Q: The target is a DUF718 domain-containing protein from Pseudomonadota: MAKFMNVVRTTVKADCHDEFLEHHSKLSKYDGLLSQFLIQTGDYSYCFVAIWESESDLIKARPLMIEFLNAVRHMMEEISPELGVTDPVSGPVIFEQ

The starting antibody Fv, with its heavy chain (HC) and light chain (LC) each numbered sequentially, is: VH: QVQLQESGPGLVKPSETLSLTCTVSGFTEPGADRHWVRQAPGKGLEWLGVILSTGLTIYNTPFTSRLTISVDTSKNQFSLKLSSVTAADTAVYYCARSVFLENIHWGQGTLVTVSS VL: EIVLTQSPDFQSVTPKEKVTITCRASQSILGALHWYQQKPDQSPKLLIKHASYLESGIPSRFSGSGSGTDFTLTINSLEAEDAATYYCQQSYSYPFTFGQGTKLEIK

The predicted pose of the binder on its target:
């Protein structure tokens, strides 16, 4: 089974920055989760990255991850009407070193 | 704006295979999950199955032996095949897509009648 | 399989009144419940995602609440255009399932 990665890009409202970071200090461990990271890509822009043993592990955890996300949706800037406040991508890991 | 359009025969004979295609147009995320849902006349919505962005398929239990969902990424299309149909398979069939349970879009629906 | 049971099956209501529709899950689904509106001869239209999150472009008179097994859709000042059938749908686990529907008519 290929490892699987999900990536979520977001921009945080300037006055919510510290609260957003505090929320993410409380990340939970899920079955099959290998690693998770929050990286800063701009002054208020972030990219969440999670690496899973399999896509099935991500699918099982997805409802809990969405609950975690829902708690901070009000802190995020709208990207577009189609995306809302998050820009997610995901896929199998096709190369690993 | 993402748009989905179902196409295929509106009439299928019993014991034959129902075959539908969903064509996706507009801006689209390559990592989408692609669903089929149906609704028998006067009845509620019934989820049939999904093909995930990796090609993994998951079918609703009653359909596991008869249903095939596939994707043609070069044409931005995904398909439904339901074998051995009966009158009970008469329904409006919808395609839908989502990304991480977000950005959900539905097709217009197409009626398929199973009749001799 | 997770069964979703809606209540009521049918309701006839007066414009401008408050309408409440409930959905009960056969097991906890956390907040993984969504509400759809369907008008005759139309595809379903997403109103509320993740129990309480209003979809973009949906009037603010619609709201959702609940978690676990008990969920509610509220329409706070019914408009004539709200006559439709309403479905709840869970995305907690495969297979995804829908409630049986609630048909809403205007008196």
């Amino acid at each position: 089974m290929a490892k699987f990665m999900n990536v979520v890009r977001t921009t945080v409202k300037a006055d919510c920055h510290d609260e957003f970071l505090e929320h993410h200090s409380k990340l939970s461990k899920y079955d099959g989760l290998l690693s998770q990271f929050l990286i800063q890509t701009g002054d208020y822009s972030y990219c969440f990255v999670a690496i899973w043993e399999s896509e099935s592990d991500l699918i099982k955890a997805r409802p809990l991850m969405i609950e975690f996300l829902n708690a901070v949706r009000h802190m995020m800037e709208e990207i577009s009407p189609e995306l809302g406040v998050t820009d997610p991508v995901s896929g199998p890991v096709i190369f690993e070193q | 704006q993402v748009q989905l359009q179902e196409s295929g025969p509106g009439l299928v004979k019993p014991s034959e295979t129902l075959s539908l295609t969903c064509t996706v147009s507009g801006f689209t995320e390559p990592g989408a999950d692609r669903h089929w849902v149906r609704q028998a006349p006067g009845k509620g919505l019934e989820w049939l199955g999904v093909i995930l962005s990796t090609g993994l398929t998951i079918y609703n239990t009653p359909f596991t032996s008869r249903l095939t969902i596939s994707v043609d990424t070069s044409k931005n299309q995904f398909s439904l095949k339901l074998s051995s149909v009966t009158a009970a398979d008469t329904a409006v069939y919808y395609c839908a897509r989502s990304v991480f349970l977000e950005n959900i879009h539905w097709g217009q629906g197409t009626l398929v009648t199973v009749s001799s | 399989e997770i069964v979703l049971t809606q209540s009521p099956d049918f309701q006839s209501v007066t414009p401008k009144e408050k309408v409440t529709i409930t959905c009960r899950a056969s097991q906890s689904i956390l907040g993984a419940l969504h509400w759809y509106q369907q008008k005759p001869d139309q595809s379903p239209k997403l109103l509320i995602k993740h129990a309480s999150y209003l979809e973009s472009g949906i009037p603010s008179r619609f709201s959702g609440s609940g978690s676990g097994t008990d969920f509610t859709l509220t329409i706070n000042s019914l408009e004539a255009e709200d006559a439709a059938t309403y479905y709840c749908q869970q995305s907690y686990s495969y297979p995804f399932t829908f409630g049986q529907g609630t048909k809403l008519e205007i008196k």

A: Every structure and change in binding described here is predicted, not measured.

Q: Does HC L101Q, in CDR-H3, compromise recognition of the target?

A: No, predicted recognition is essentially unaffected, so the parent sequence stays. Glutamine lies against target R62 and I66 just as leucine does, suggesting that this spot tolerates a polar side chain.

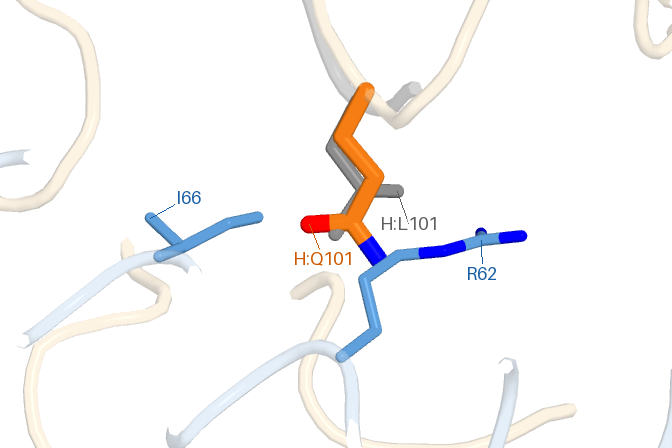
HC L101Q beside target R62 and I66, with the old side chain gray, the new one orange and target residues blue. In every panel, a dashed line is a polar contact in that particular model; the text counts only contacts that most of the models share.

Q: Does the variant with HC L56K and LC S56F outperform the parent sequence?

A: Yes, it is predicted to, and both swaps carry forward. In CDR-H2, leucine only grazes target E55, whereas lysine hydrogen-bonds to target S56. In CDR-L2, phenylalanine rests on target P81, which serine hardly reaches. HC L52 and HC S53 also gain contacts, so neither swap can take sole credit.

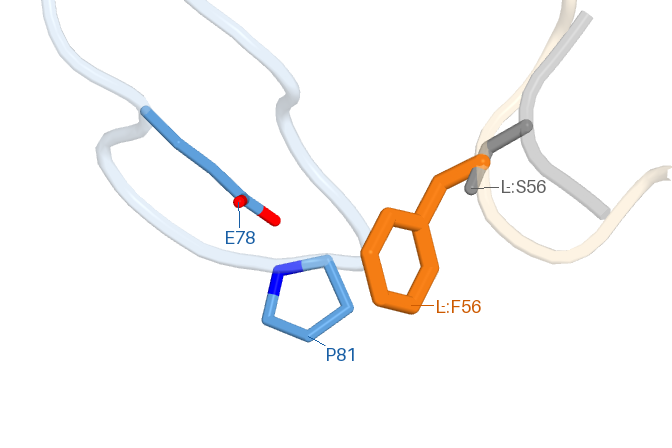
LC S56F with target E78 and P81.

Q: Say we add HC T54S and LC Y53F. Gain, loss, or no real change?

A: A predicted gain, making this the parent sequence. In CDR-H2, serine gives up threonine's packing against target F4 and E55, but keeps the hydrogen bond to E55 and adds a backbone one. In CDR-L2, phenylalanine loses tyrosine's bond to the backbone of target N70, while its ring still meets N70 and R73.

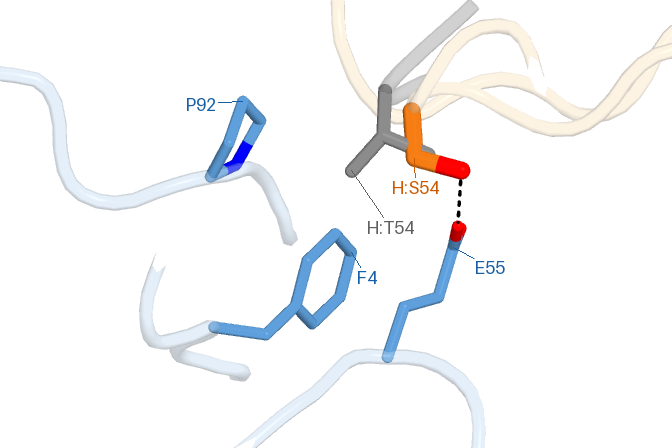
HC T54S with target F4, E55 and P92.

Q: Would HC K56L with LC G31S count as affinity-maturing?

A: Yes, modelled affinity improves, and both are kept. Restoring leucine removes the bond to target S56. In CDR-L1, serine retains glycine's backbone hydrogen bond to target E67 and adds another. A hydroxyl suits that carboxylate, which may explain the gain, though the swap is not isolated.

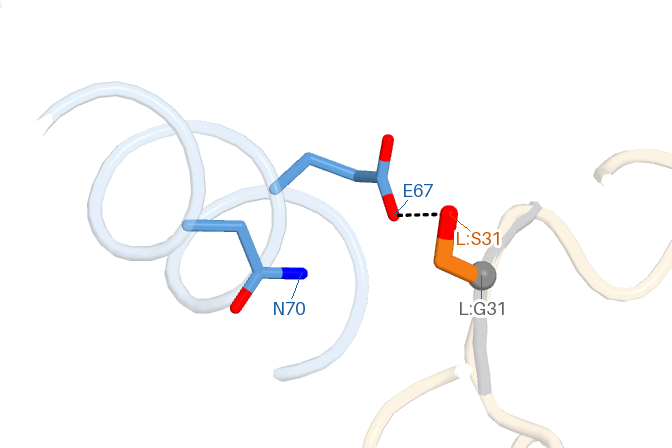
LC G31S with target E67 and N70.

Q: Do HC D33W and HC N103L compromise recognition?

A: Yes, predicted recognition suffers, and both are dropped. Tryptophan in CDR-H1 leans on target I59 and R62 but cannot replace aspartate's salt bridge to R62. Leucine in CDR-H3 loses asparagine's faint contacts with target E82, L83 and P88. The binder also shifts, making the cause hard to assign.

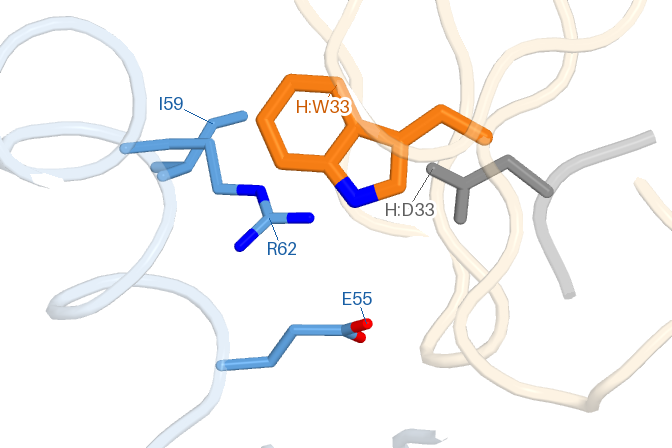
HC D33W with target E55, I59 and R62.

Q: Is it fair to say that HC V99I, HC L101F and LC F56S together outperform the parent sequence?

A: No, the variant underperforms in the predictions and is set aside. In CDR-H3, isoleucine keeps target P88 but loses V89, and phenylalanine keeps target R62 but loses I66. LC S56 still meets target P81. Hydrogen bonds from HC S53 to target E55 and LC Y94 to target R62 also disappear.

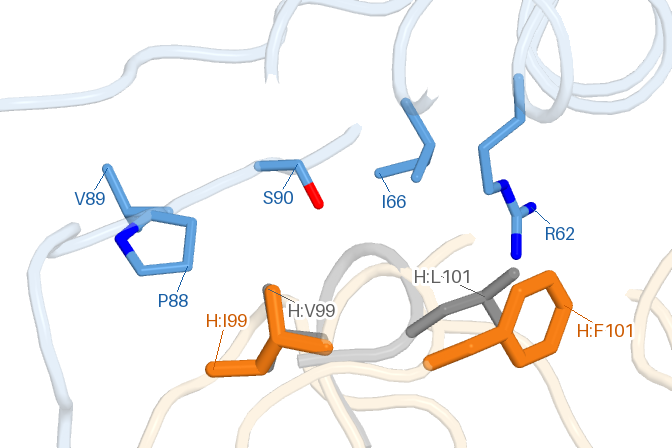
HC V99I and HC L101F with target R62, I66, P88, V89 and S90.

Q: Suppose we introduce HC F100N and HC L101Q. Gain, loss, or neither?

A: No real change is predicted, so the parent sequence stands. HC 100 trades aromatic packing against target L58, R62, M65 and I66 for contact with P88 and a hydrogen bond to S90. HC 101 loses target I66, and the HC D33 salt bridge goes. The new contacts may offset those losses.

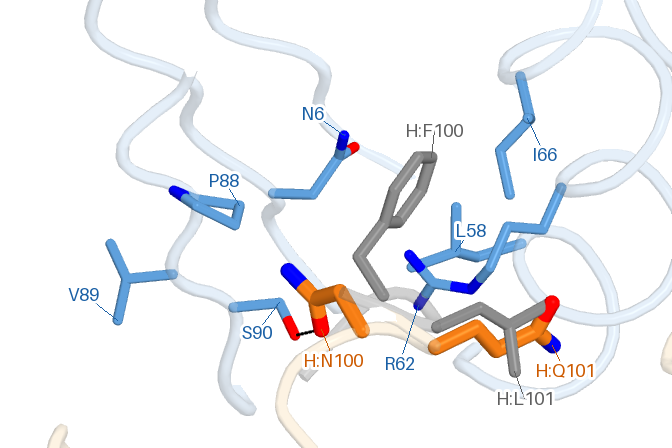
HC F100N and HC L101Q with target residues including L58, R62, I66, P88 and S90.

Q: Would LC Y94K, in CDR-L3, mature affinity?

A: No, it sharply erodes predicted affinity and is discarded. Tyrosine sits against target I59 and hydrogen-bonds to R62, while lysine scarcely reaches I59. Losing the ring probably hurts, and a positive charge near the arginine may add to the cost.

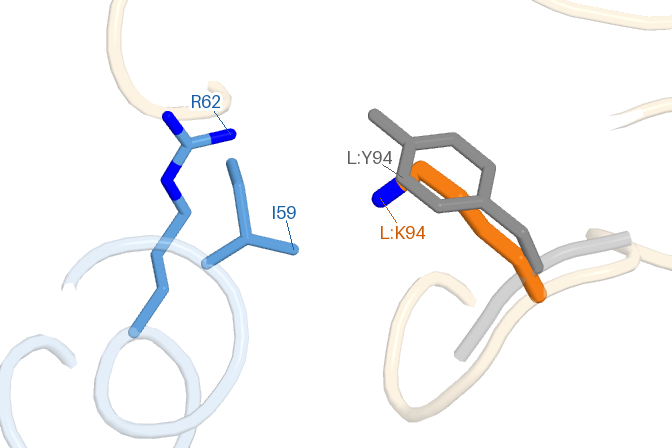
LC Y94K with target I59 and R62.

Q: Does pairing HC N103D with LC F56Y compromise recognition?

A: No, computed recognition is about level, and the parent sequence remains. Aspartate loses asparagine's marginal contacts, and tyrosine leaves target P81. The binder repositions, losing the HC D33 salt bridge but picking up packing against target F4, V8 and E55, perhaps in compensation.

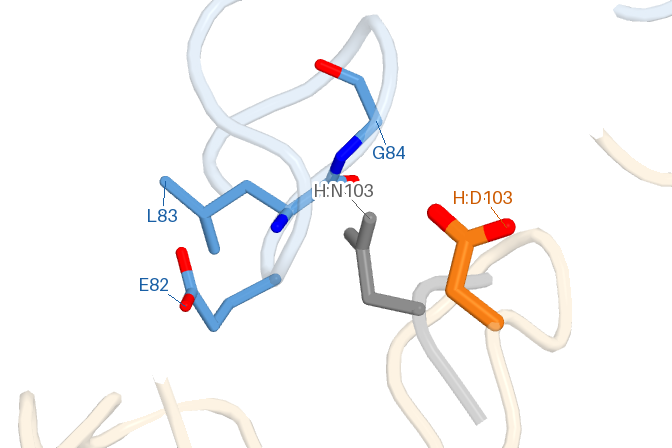
HC N103D with target E82, L83 and G84, the old binder overlaid on the new pose.

Q: Does a variant with HC S54Y, HC N103R and LC Y92D beat the parent sequence?

A: No, it is predicted to fall far short, and nothing is kept. In the parent sequence, HC S54 hydrogen-bonds to target E55, HC N103 skims the surface, and LC Y92 in CDR-L3 covers target P63. The variant cannot be placed reliably, so its contacts offer no explanation.

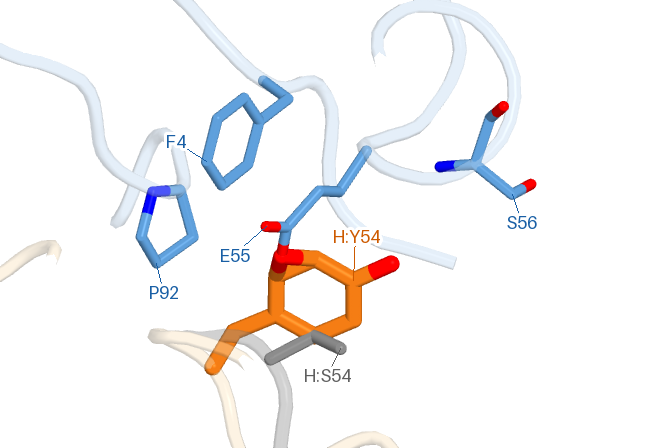
HC S54Y with target F4, E55, S56 and P92.

Q: Say we combine HC N103D, LC S31V and LC Y94H. Which way does binding go?

A: A large predicted loss, so the parent sequence holds. The binding geometry is too uncertain to read. HC N103 has little contact to lose, but valine lacks serine's hydroxyl for target E67, and histidine may not reproduce tyrosine's fit against target I59 and R62.

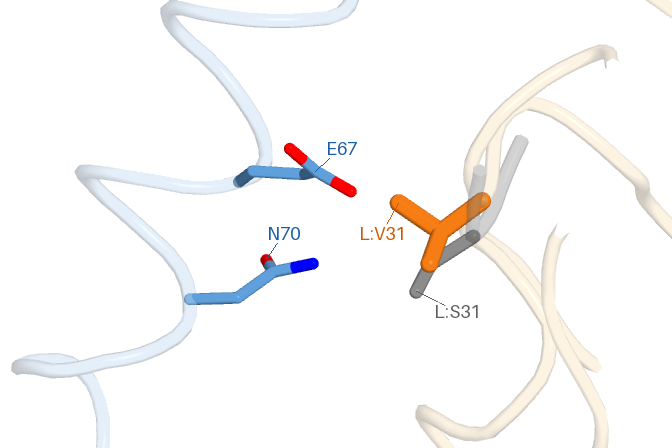
LC S31V with target E67 and N70.

Q: Is LC Y94L an affinity-maturing swap?

A: No, computed affinity falls, and tyrosine stays. Leucine makes no lasting contact where tyrosine engages target I59 and R62, and R62 switches its salt bridge from HC D33 to HC E102. Hydrophobicity alone seems insufficient here; the reach of tyrosine's ring may matter.

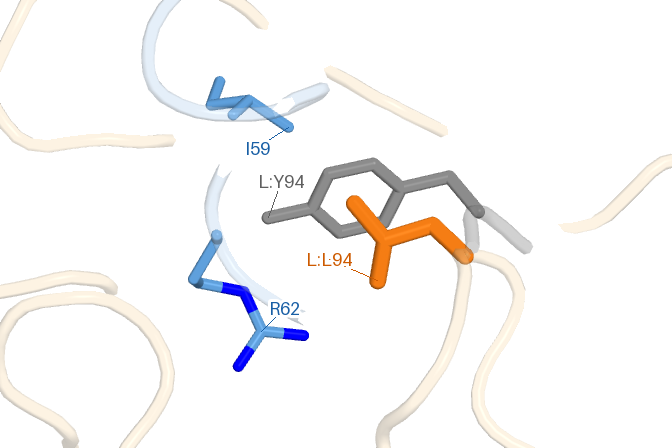
LC Y94L with target I59 and R62.

Q: Does HC E102D with LC Y94K compromise recognition?

A: Yes, severely in the predictions, and neither is retained. HC E102 in CDR-H3 forms a salt bridge with target R73 and touches P88. With no dependable model of the variant complex, whether the shorter aspartate reaches is unknown. LC Y94K is very damaging alone, so aspartate cannot be blamed.

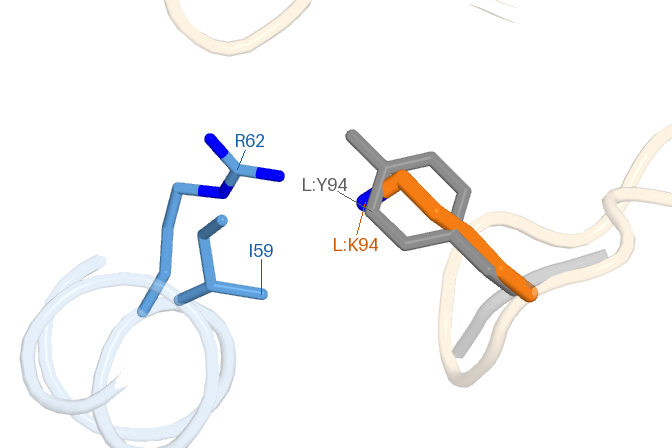
LC Y94K with target I59 and R62, the variant overlaid on the earlier design's pose.

Q: Does HC E29H, in CDR-H1, outperform the parent sequence?

A: Yes, it is expected to bind better and becomes the parent sequence. Glutamate touches target V89, whereas histidine nestles against L83 and P88 and hydrogen-bonds to D87. The starting design puts that glutamate near target D87, so replacing a like charge with a bonding partner plausibly helps. The binder shifts too, bringing HC F27 onto target E82 and L83 and breaking the HC D33 salt bridge.

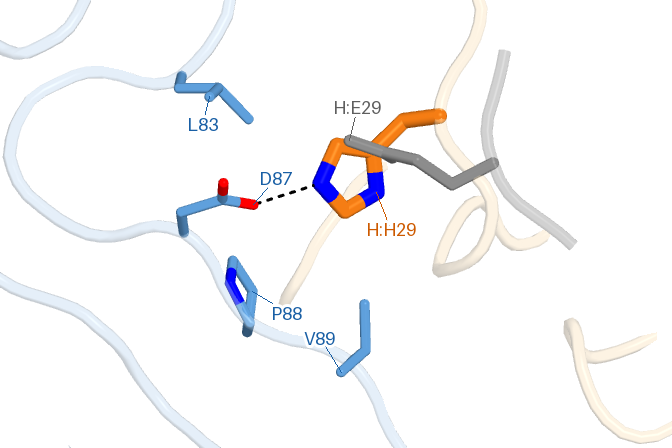
HC E29H with target L83, D87, P88 and V89, the old binder overlaid on the new pose.

Q: Now take HC V99I, HC L101Q and LC F56S. Gain, loss, or no real change?

A: A predicted gain, and all three carry forward. Isoleucine meets target P88 as valine does, glutamine keeps target I66 but releases R62, and LC 56 has no stable contact either way. These contacts do not explain the gain. The similar trio that loses earlier has phenylalanine at HC 101 and glutamate at HC 29, so either difference could matter.

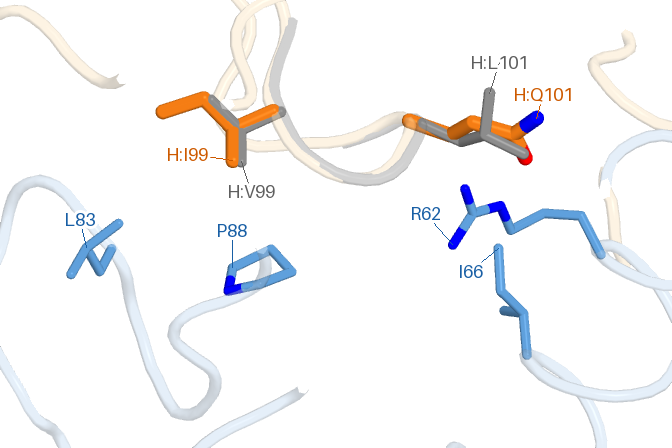
HC L101Q and HC V99I with target R62, I66, L83 and P88.

Q: Would HC S53G with HC F100P mature affinity?

A: No, predicted affinity stays flat, leaving the parent sequence in place. Glycine in CDR-H2 loses only a glancing contact with target S90. Proline preserves phenylalanine's packing against target R62 and P88, though not L69, again suggesting that HC 100 need not be aromatic.

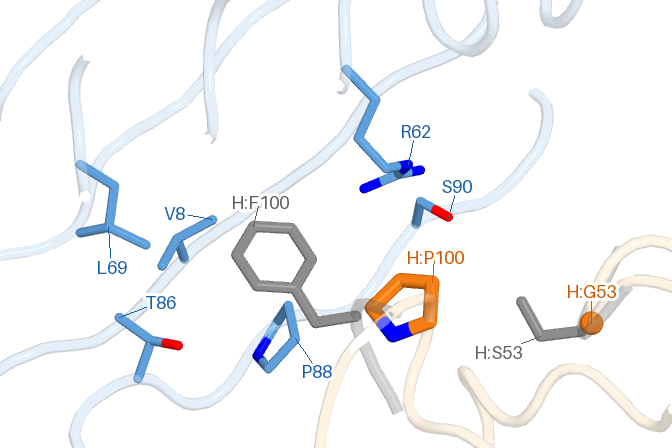
HC F100P and HC S53G with target V8, R62, L69, T86, P88 and S90.

Q: Do HC H29I and LC S31R compromise recognition?

A: Yes, modelled recognition drops steeply, and both are rejected. Isoleucine keeps target L83 but loses P88 and the bond to D87. Arginine lies against target E67 without serine's hydrogen bonds, despite its complementary charge. Losing bonds to both acidic residues is a likely cause.

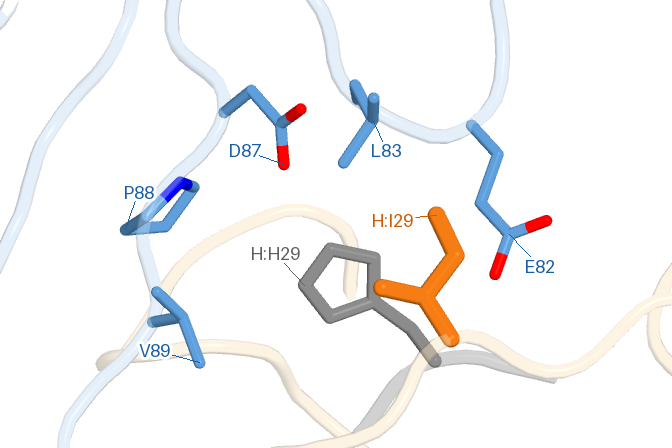
HC H29I with target E82, L83, D87, P88 and V89.

Q: Does the variant with HC G31P and HC L56F outperform the parent sequence?

A: No, it is predicted to underperform and is not adopted. In CDR-H1, glycine brushes target P88, while proline rests on V89. HC 56 moves from target E55 to I59. Elsewhere, HC Q1, HC F100 and HC Q101 lose contacts with target E82, L69 and I66 respectively, which may outweigh the new packing.

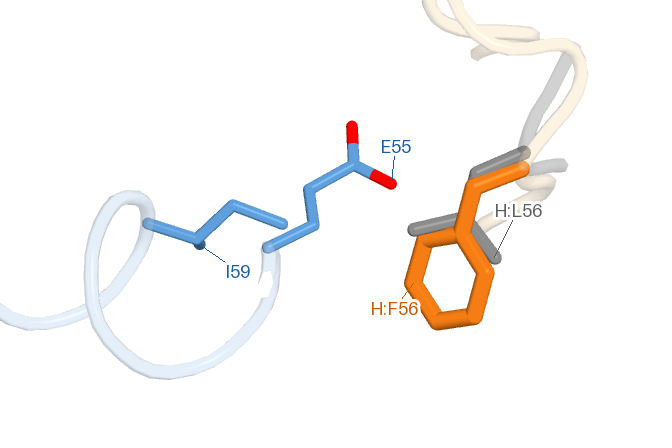
HC L56F with target E55 and I59.

Q: Which design is best overall?

A: The one carrying HC E29H, T54S, V99I and L101Q with LC G31S and Y53F, predicted to bind far better than the start: VH: QVQLQESGPGLVKPSETLSLTCTVSGFTHPGADRHWVRQAPGKGLEWLGVILSSGLTIYNTPFTSRLTISVDTSKNQFSLKLSSVTAADTAVYYCARSIFQENIHWGQGTLVTVSS VL: EIVLTQSPDFQSVTPKEKVTITCRASQSILSALHWYQQKPDQSPKLLIKHASFLESGIPSRFSGSGSGTDFTLTINSLEAEDAATYYCQQSYSYPFTFGQGTKLEIK

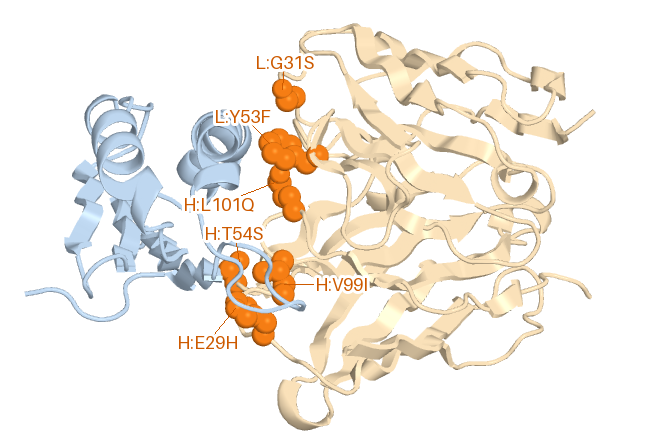
The final complex, with the target pale blue, the binder pale orange and side chains that differ from the start as orange spheres.

Q: What does this target want from a binder?

A: The predictions favor compact hydrogen-bonding partners for its acidic residues: histidine at HC 29 for target D87, serine at HC 54 for target E55, and serine at LC 31 for target E67. Only the histidine's benefit is seen in isolation.

They also favor tyrosine at LC 94 against target I59. Along the target's helical surface, the best design further places LC Y92 on P63, LC H50 and LC F53 around N70, and acidic HC E102 opposite R73. Hydrophobic HC I99 meets target P88 and HC Q101 meets target I66, while HC 100 appears tolerant of quite different side chains.

The predictions argue against lysine or leucine at LC 94 and glutamate at HC 29. With less certainty, because the swaps come in combinations, they also disfavor valine or arginine at LC 31 and large aromatics at HC 33, HC 54 or HC 101.